User: The target is a bacterial histidine triad nucleotide-binding protein: MDDCVFCKIIRNEIPSKKIYEDESAIVISDLNPQAPHHFLAIPRKHFAGIHEVPGEEETLFETLFRAISETVKREKLNEKGYRLVINYGEKAGQTVHHIHVHILSGREFHWPPG

The starting design is a 67-residue minibinder: GKKLYRFISSENKVFKLSPDGKMESGPPQYDYDEEDKKLTIYWYDFKREGNNLYLYVKIEYYEEIKQ

Predicted starting complex, target first:
């Protein structure tokens, strides 16, 4: 999408450091970290929510979680624990309408979330 | 320890984005290339002017120098 900031990053129009990158997904740092480690795992294909991904595109989920797993290992986030968050809709705090998974680590996270 | 760097060059880019109430500027991001001994610093600055949202990106390139 021409107006989507994540699509622009994926197309290398907006320069960004890629923590992880493959043919299906990227991982970047959040610009306003809410934890000592705060990454965004982003599929290259543009869908606003996980419920909107059609059946023929469901390999997106496998590749997205593979990118998350590789990032967790490379950054050693498993040693202190991590939390994954996917927001959809305004009340859940979604501001960019492109699926992205927050990867949060490096501090204590409480229950309930939010 | 500490490493010393010499500025090589910079780039500035501006992007017009859809307005969004939650996009905010944050600290710069650093990328060090151990093989080439180069540091890249990314600066991201969101500015709102009327109903428009702009993203200013500054990229600074440095090379490591021997102490």
């Amino acid at each position: 999408m021409d107006d989507c900031v994540f699509c622009k990053i994926i197309r290398n129009e907006i320069p960004s450091k890629k923590i992880y990158e493959d043919e299906s997904a990227i991982v970047i740092s959040d610009l306003n970290p809410q934890a000592p480690h705060h990454f965004l795992a982003i599929p290259r294909k543009h869908f606003a929510g996980i419920h909107e991904v059609p059946g023929e595109e469901e390999t997106l989920f496998e590749t997205l979680f593979r990118a998350i797993s590789e990032t967790v290992k490379r950054e050693k986030l498993n040693e202190k624990g991590y939390r994954l968050v996917i927001n959809y809709g305004e009340k859940a705090g979604q501001t960019v309408h492109h699926i992205h998974v927050h990867i949060l680590s490096g501090r204590e996270f409480h229950w309930p979330p939010g | 320890g500490k490493k010393l760097y010499r500025f090589i060059s910079s780039e500035n880019k501006v992007f017009k984005l859809s307005p969004d109430g939650k996009m905010e500027s944050g600290p710069p991001q650093y990328d060090y290339d151990e093989e080439d001994k180069k540091l890249t610093i990314y600066w991201y600055d969101f500015k709102r002017e009327g109903n428009n949202l702009y993203l200013y990106v500054k990229i600074e390139y440095y090379e490591e120098i021997k102490q």

How does it sit on the target?

Model: Its strands cover the target's loop from Glu13 to Lys17, with binder residues Lys13, Phe15, Tyr42, Tyr44 and Ile59 gathered around target Pro15. Binder Leu17 rests on the target's helical Val5 and Lys8, and a binder loop reaches target Asn32, Thr95 and Val96. All structures and outcomes here are model predictions, so experiments might show something different.

User: What does the binder swap K22N do?

Model: Predicted affinity is about the same. Lys22, in the binder loop, lies against target Thr95, while the shorter asparagine only grazes it, so that packing seems to matter little. The starting design remains the current lead.

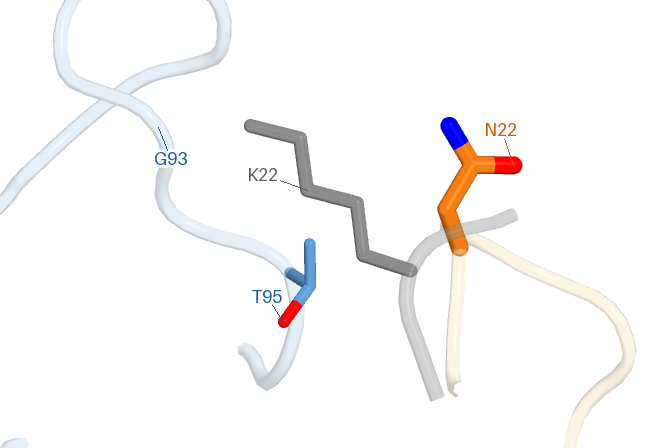
K22N near target Gly93 and Thr95, with the old side chain gray, the new one orange and target residues blue. These views use one predicted model apiece and draw its polar contacts as dashes; the text counts only contacts that most of the models share.

User: What about Q29M, D31E and Y44P together?

Model: The calculation strongly disfavors this variant and cannot place it reliably. In the current lead, binder Gln29 and Tyr44 hydrogen-bond to the backbone of target Ser29 and Pro15 respectively, and binder Asp31 meets target Lys17. Methionine and proline cannot supply those side-chain bonds, and proline may distort the strand, but no single swap can be blamed.

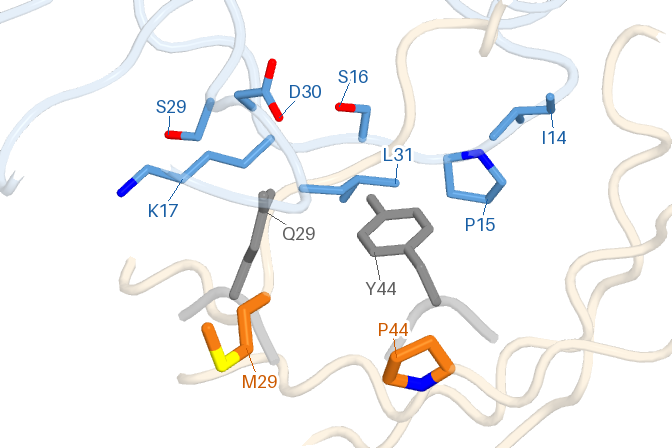
Q29M and Y44P laid onto the earlier pose, near target Pro15, Ser29 and Leu31.

User: And S25L?

Model: Predicted affinity is much lower. The binder's loop residue Ser25 only brushes target Asn32, and the variant has no dependable pose, so contacts do not explain the drop.

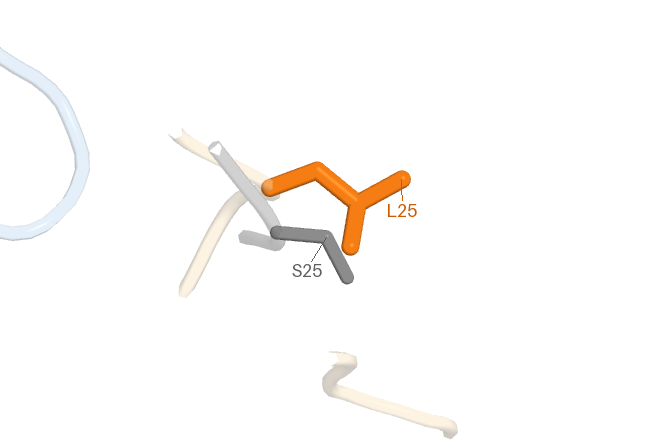
S25L, with no target residue close enough to draw.

User: How does F15Y fare?

Model: It is disfavored by the calculation. Phe15, on the binder's first strand, lies against target Glu13, Ile14 and Pro15, whereas the variant's placement is uncertain. The added hydroxyl may be hard to accommodate on this largely nonpolar patch.

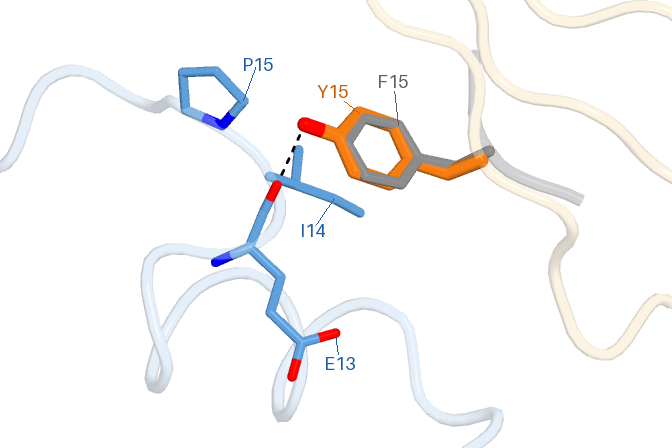
F15Y beside target Glu13, Ile14 and Pro15.

User: And F15Y combined with I59F?

Model: Predicted affinity is far lower, with no trustworthy pose. Ile59, on the binder's fourth strand, touches target Pro15 in the current lead. Since F15Y alone costs less, the bulkier phenylalanine probably adds crowding there.

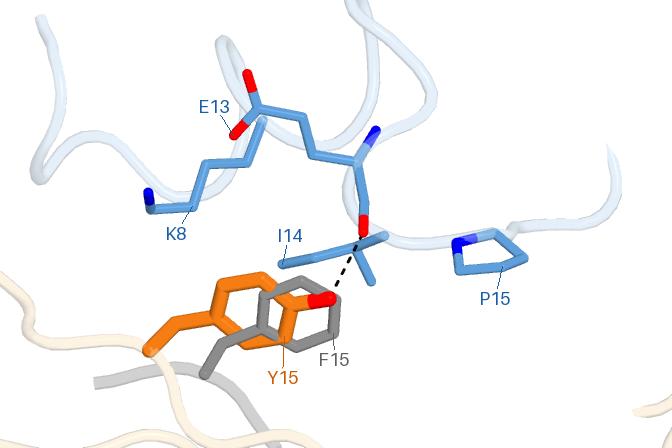
F15Y with target Lys8, Glu13, Ile14 and Pro15.

User: What happens with S25F?

Model: The calculation heavily disfavors it. Serine's light touch on target Asn32 gives way to an unresolved binding mode. Taken with leucine, this suggests the binder loop needs something small or polar here.

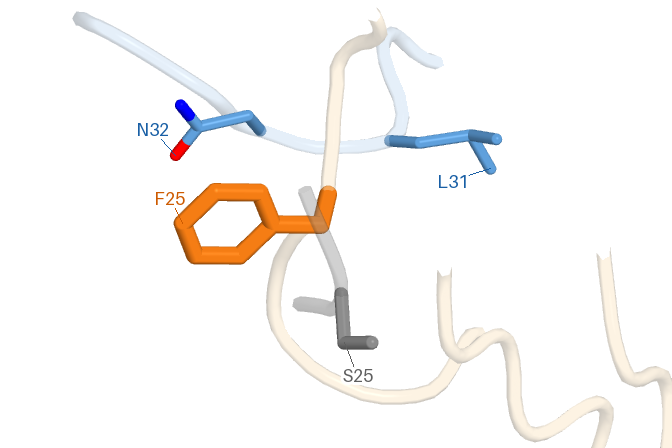
S25F near target Leu31 and Asn32.

User: What does K22H give?

Model: Essentially unchanged predicted affinity. Lysine's packing against target Thr95 is replaced by hydrogen bonding from the binder's backbone to the same residue, apparently an even trade. The swap is not kept.

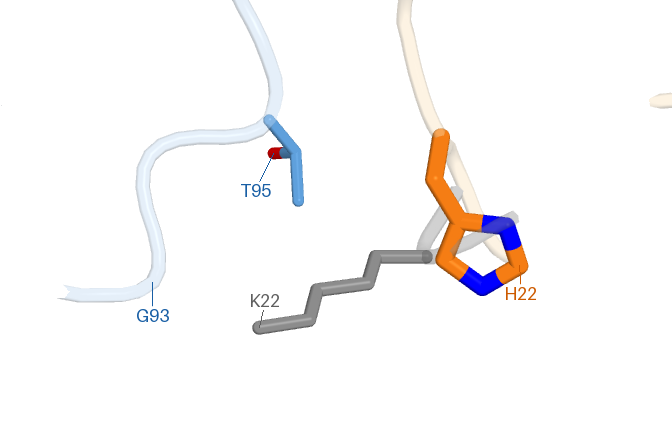
K22H beside target Gly93 and Thr95.

User: How about F15R with Q29I?

Model: This pair has much lower predicted affinity and no settled pose. Arginine puts a charge where the binder's ring covers target Ile14 and Pro15, and isoleucine cannot make glutamine's hydrogen bond to target Ser29. Either could be responsible.

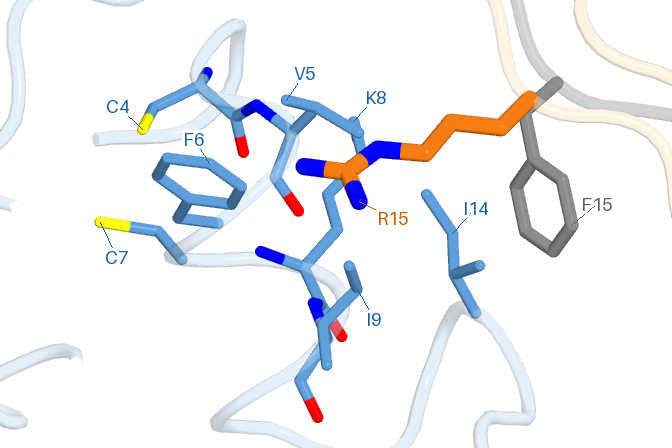
F15R laid onto the earlier pose, near target Val5, Lys8 and Ile14.

User: And E24P?

Model: The calculation disfavors it, leaving its position in doubt. Binder Glu24 hydrogen-bonds to target Asn32 through its backbone. Proline lacks an amide hydrogen and restricts the loop's shape, which may disrupt that arrangement.

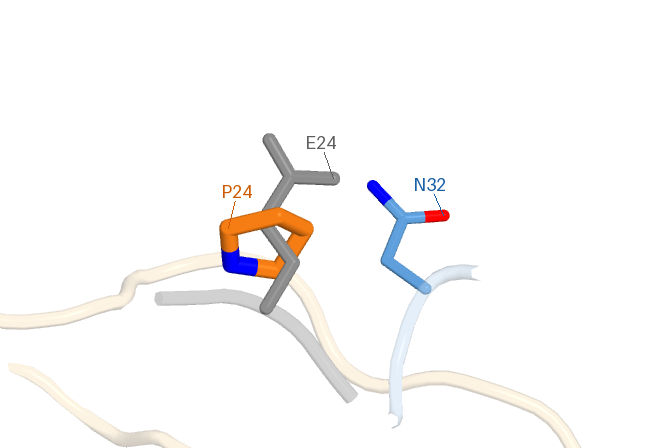
E24P next to target Asn32.

User: What about K22S, E24T and P27I?

Model: Predicted affinity holds level, so the current lead stays. In the binder loop, Ser22 mostly lets go of target Thr95, while Thr24 hydrogen-bonds to target Asn32. Binder Ile27 keeps proline's contact with target Pro33 and adds a backbone bond to target Leu31, but binder Gln29 loses its bond to target Ser29. Gains and losses may cancel.

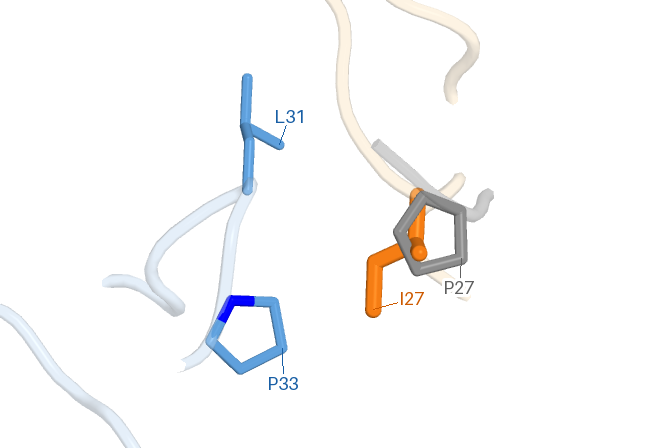
P27I beside target Leu31 and Pro33.

User: What do G21E and W43H do?

Model: This variant is favored by the calculation and becomes the current lead. Binder Gly21 has no steady target contact, whereas Glu21 rests against target Val5 and hydrogen-bonds to its backbone. Binder Lys22 also gains a backbone bond to target Thr95. Binder position 43 makes no steady contact either way, so the glutamate is a plausible contributor, though the swaps are not tested separately.

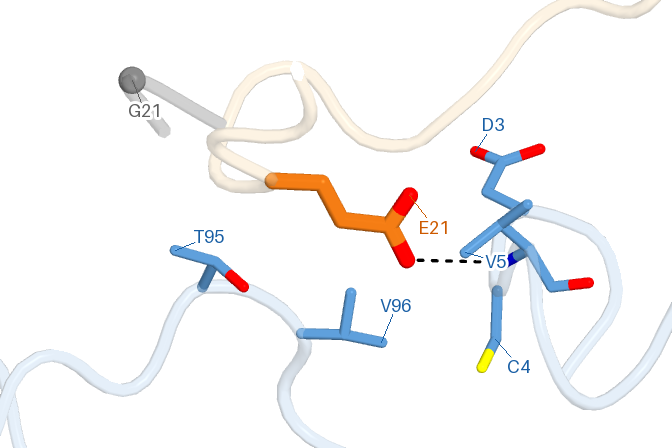
G21E, with the old binder laid onto the new pose, near target Cys4, Val5 and Thr95.

User: How does Y44I compare with that lead?

Model: Its predicted affinity is far lower, and no reliable pose emerges. Tyr44, on the binder's third strand, both contacts target Leu31 and hydrogen-bonds to the backbone of target Pro15. Isoleucine has neither the reach nor the hydroxyl, which likely explains the loss.

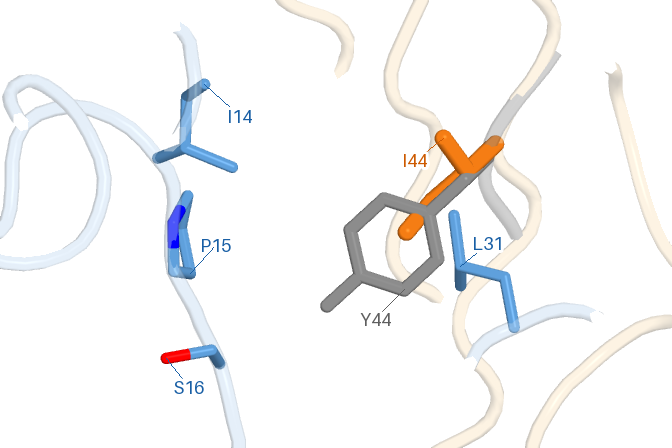
Y44I among target Ile14, Pro15, Ser16 and Leu31.

User: And L17Y?

Model: It is strongly disfavored by the calculation. Binder Leu17 fits against target Val5 and Lys8, while the variant cannot be placed with confidence. The ring may be too large for the space beside that helix.

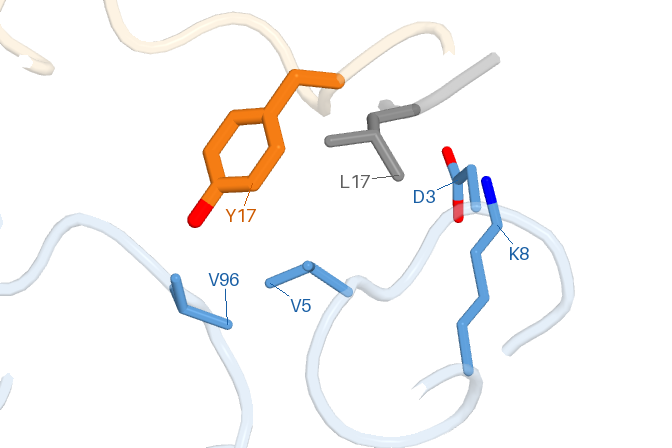
L17Y near target Val5, Lys8 and Val96.

User: What about L17N with E21L?

Model: Predicted affinity is lower. Binder Asn17 scarcely reaches target Val5 and Lys8, and binder Leu21 gives up the bond to Val5, only skimming target Thr95 and Val96. Backbone bonds to target Asp3 and Thr95 also disappear, although binder Lys16 gains one to target Lys8. Together the swaps seem to loosen the hold on the helix.

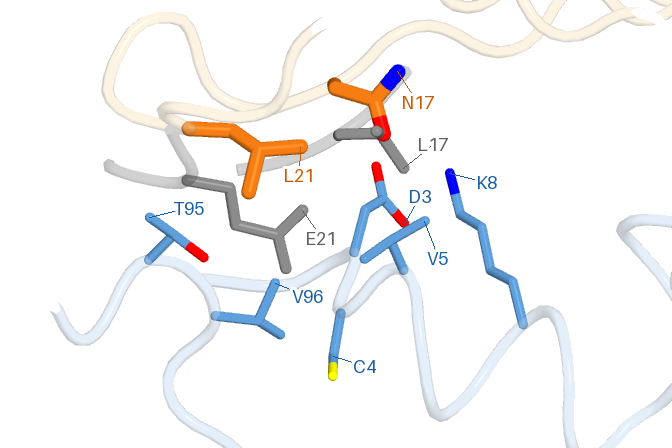
E21L and L17N near target Val5, Lys8, Thr95 and Val96.

User: How do E21G, Q29K and D31E fare?

Model: The calculation disfavors them by a wide margin and finds no convincing pose. In the current lead, binder Glu21 bonds to the backbone of target Val5, binder Gln29 to that of target Ser29 and Asp30, and binder Asp31 forms a salt bridge with target Lys17. Changing these side chains could upset any of those polar links.

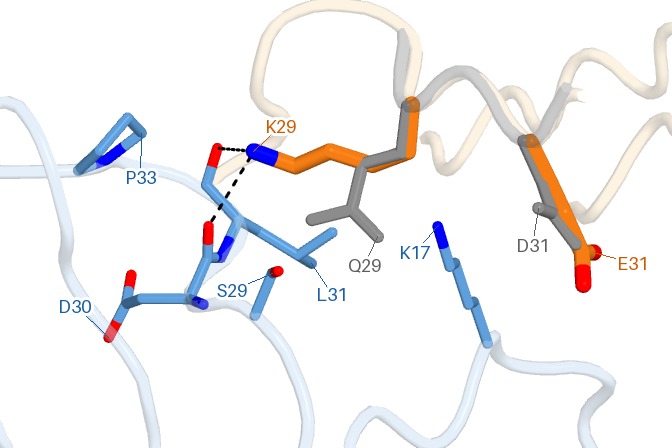
Q29K and D31E near target Lys17, Ser29 and Asp30.

User: And K16R, S18Q and P27I?

Model: There is no real change in predicted affinity, and they are not kept. Binder Arg16, like lysine, hardly meets the target, and Gln18 still touches target Asp3 but loses serine's backbone bond. Binder Ile27 engages target Leu31 and Pro33, and binder Tyr30 gains a backbone bond to target Lys17. Losing the binder's Gln29 hydrogen bonds and Asp31 salt bridge may offset that.

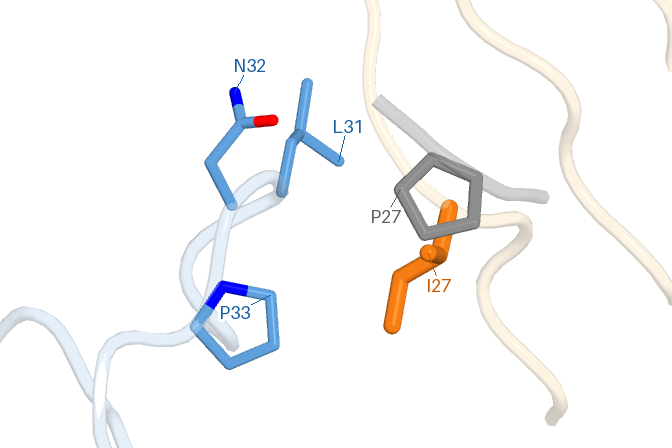
P27I with target Leu31, Asn32 and Pro33.

User: What does S18P do?

Model: Predicted affinity is higher, making this the current lead. Binder Ser18 touches target Asp3 and shares a backbone bond with it, and proline trades that bond for broader packing across target Asp2, Asp3 and Cys4. Binder Asp20 gains a hydrogen bond to target His97, while binder Lys16 and Glu21 pick up target Asp2 and Val96 respectively. Proline may hold the loop in a shape that suits this surface.

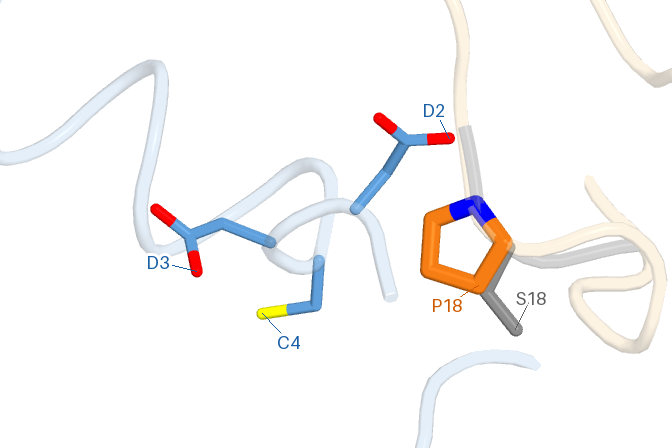
S18P beside target Asp2, Asp3 and Cys4.

User: And I8L?

Model: The calculation has no clear preference, so the current lead stands. Neither side chain at this position on the binder's first strand makes lasting contact with the target.

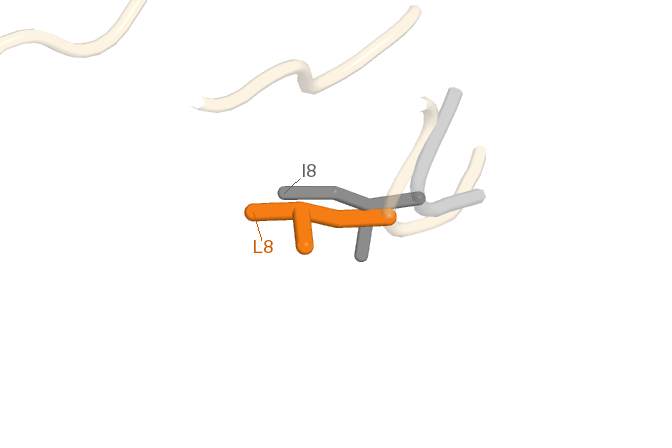
I8L, with no target residue near enough to draw.

User: What about S10E, Y32P and I59V?

Model: The calculation favors this variant, which becomes the current lead. Binder positions 10 and 32 have no steady target contact before or after, and Val59 sits on target Pro15 as isoleucine does. Binder Val57 now meets Pro15 too, and binder Tyr42 gains packing on target Lys17. The sheet may settle more snugly, but no swap can be credited alone.

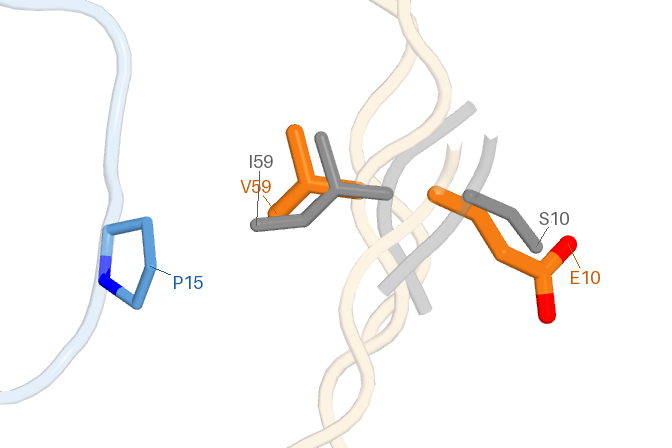
I59V and S10E, with target Pro15.

User: Which design comes out best overall?

Model: That variant does, with far higher predicted affinity than the start and a confidently modelled interface. It carries S10E, S18P, G21E, Y32P, W43H and I59V: GKKLYRFISEENKVFKLPPDEKMESGPPQYDPDEEDKKLTIYHYDFKREGNNLYLYVKVEYYEEIKQ

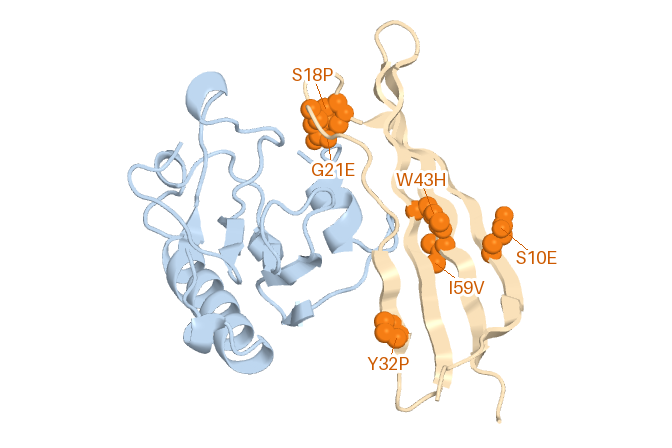
The final complex, with the target pale blue, the binder pale orange and side chains that differ from the start as orange spheres.

User: What does this target want from a binder?

Model: The predictions favor close nonpolar packing over target Ile14 and Pro15, supplied by binder Phe15, Tyr42, Leu55, Val57 and Val59, with binder Leu17 on the target helix. They also favor keeping the binder's polar anchors: Tyr44 and Gln29 bonded to target backbone, and Asp31 paired with target Lys17. In the binder loop, the preferred design has Pro18 against target Asp3 and Cys4, and Glu21 bonded to target Val5, while position 22 tolerates several polar residues.

On the binder, the predictions argue against tyrosine at 15 or 17, bulky nonpolar residues at 25, proline at 24 and isoleucine at 44. Replacing Gln29 or Asp31 also looks risky, though that evidence comes only from combined swaps.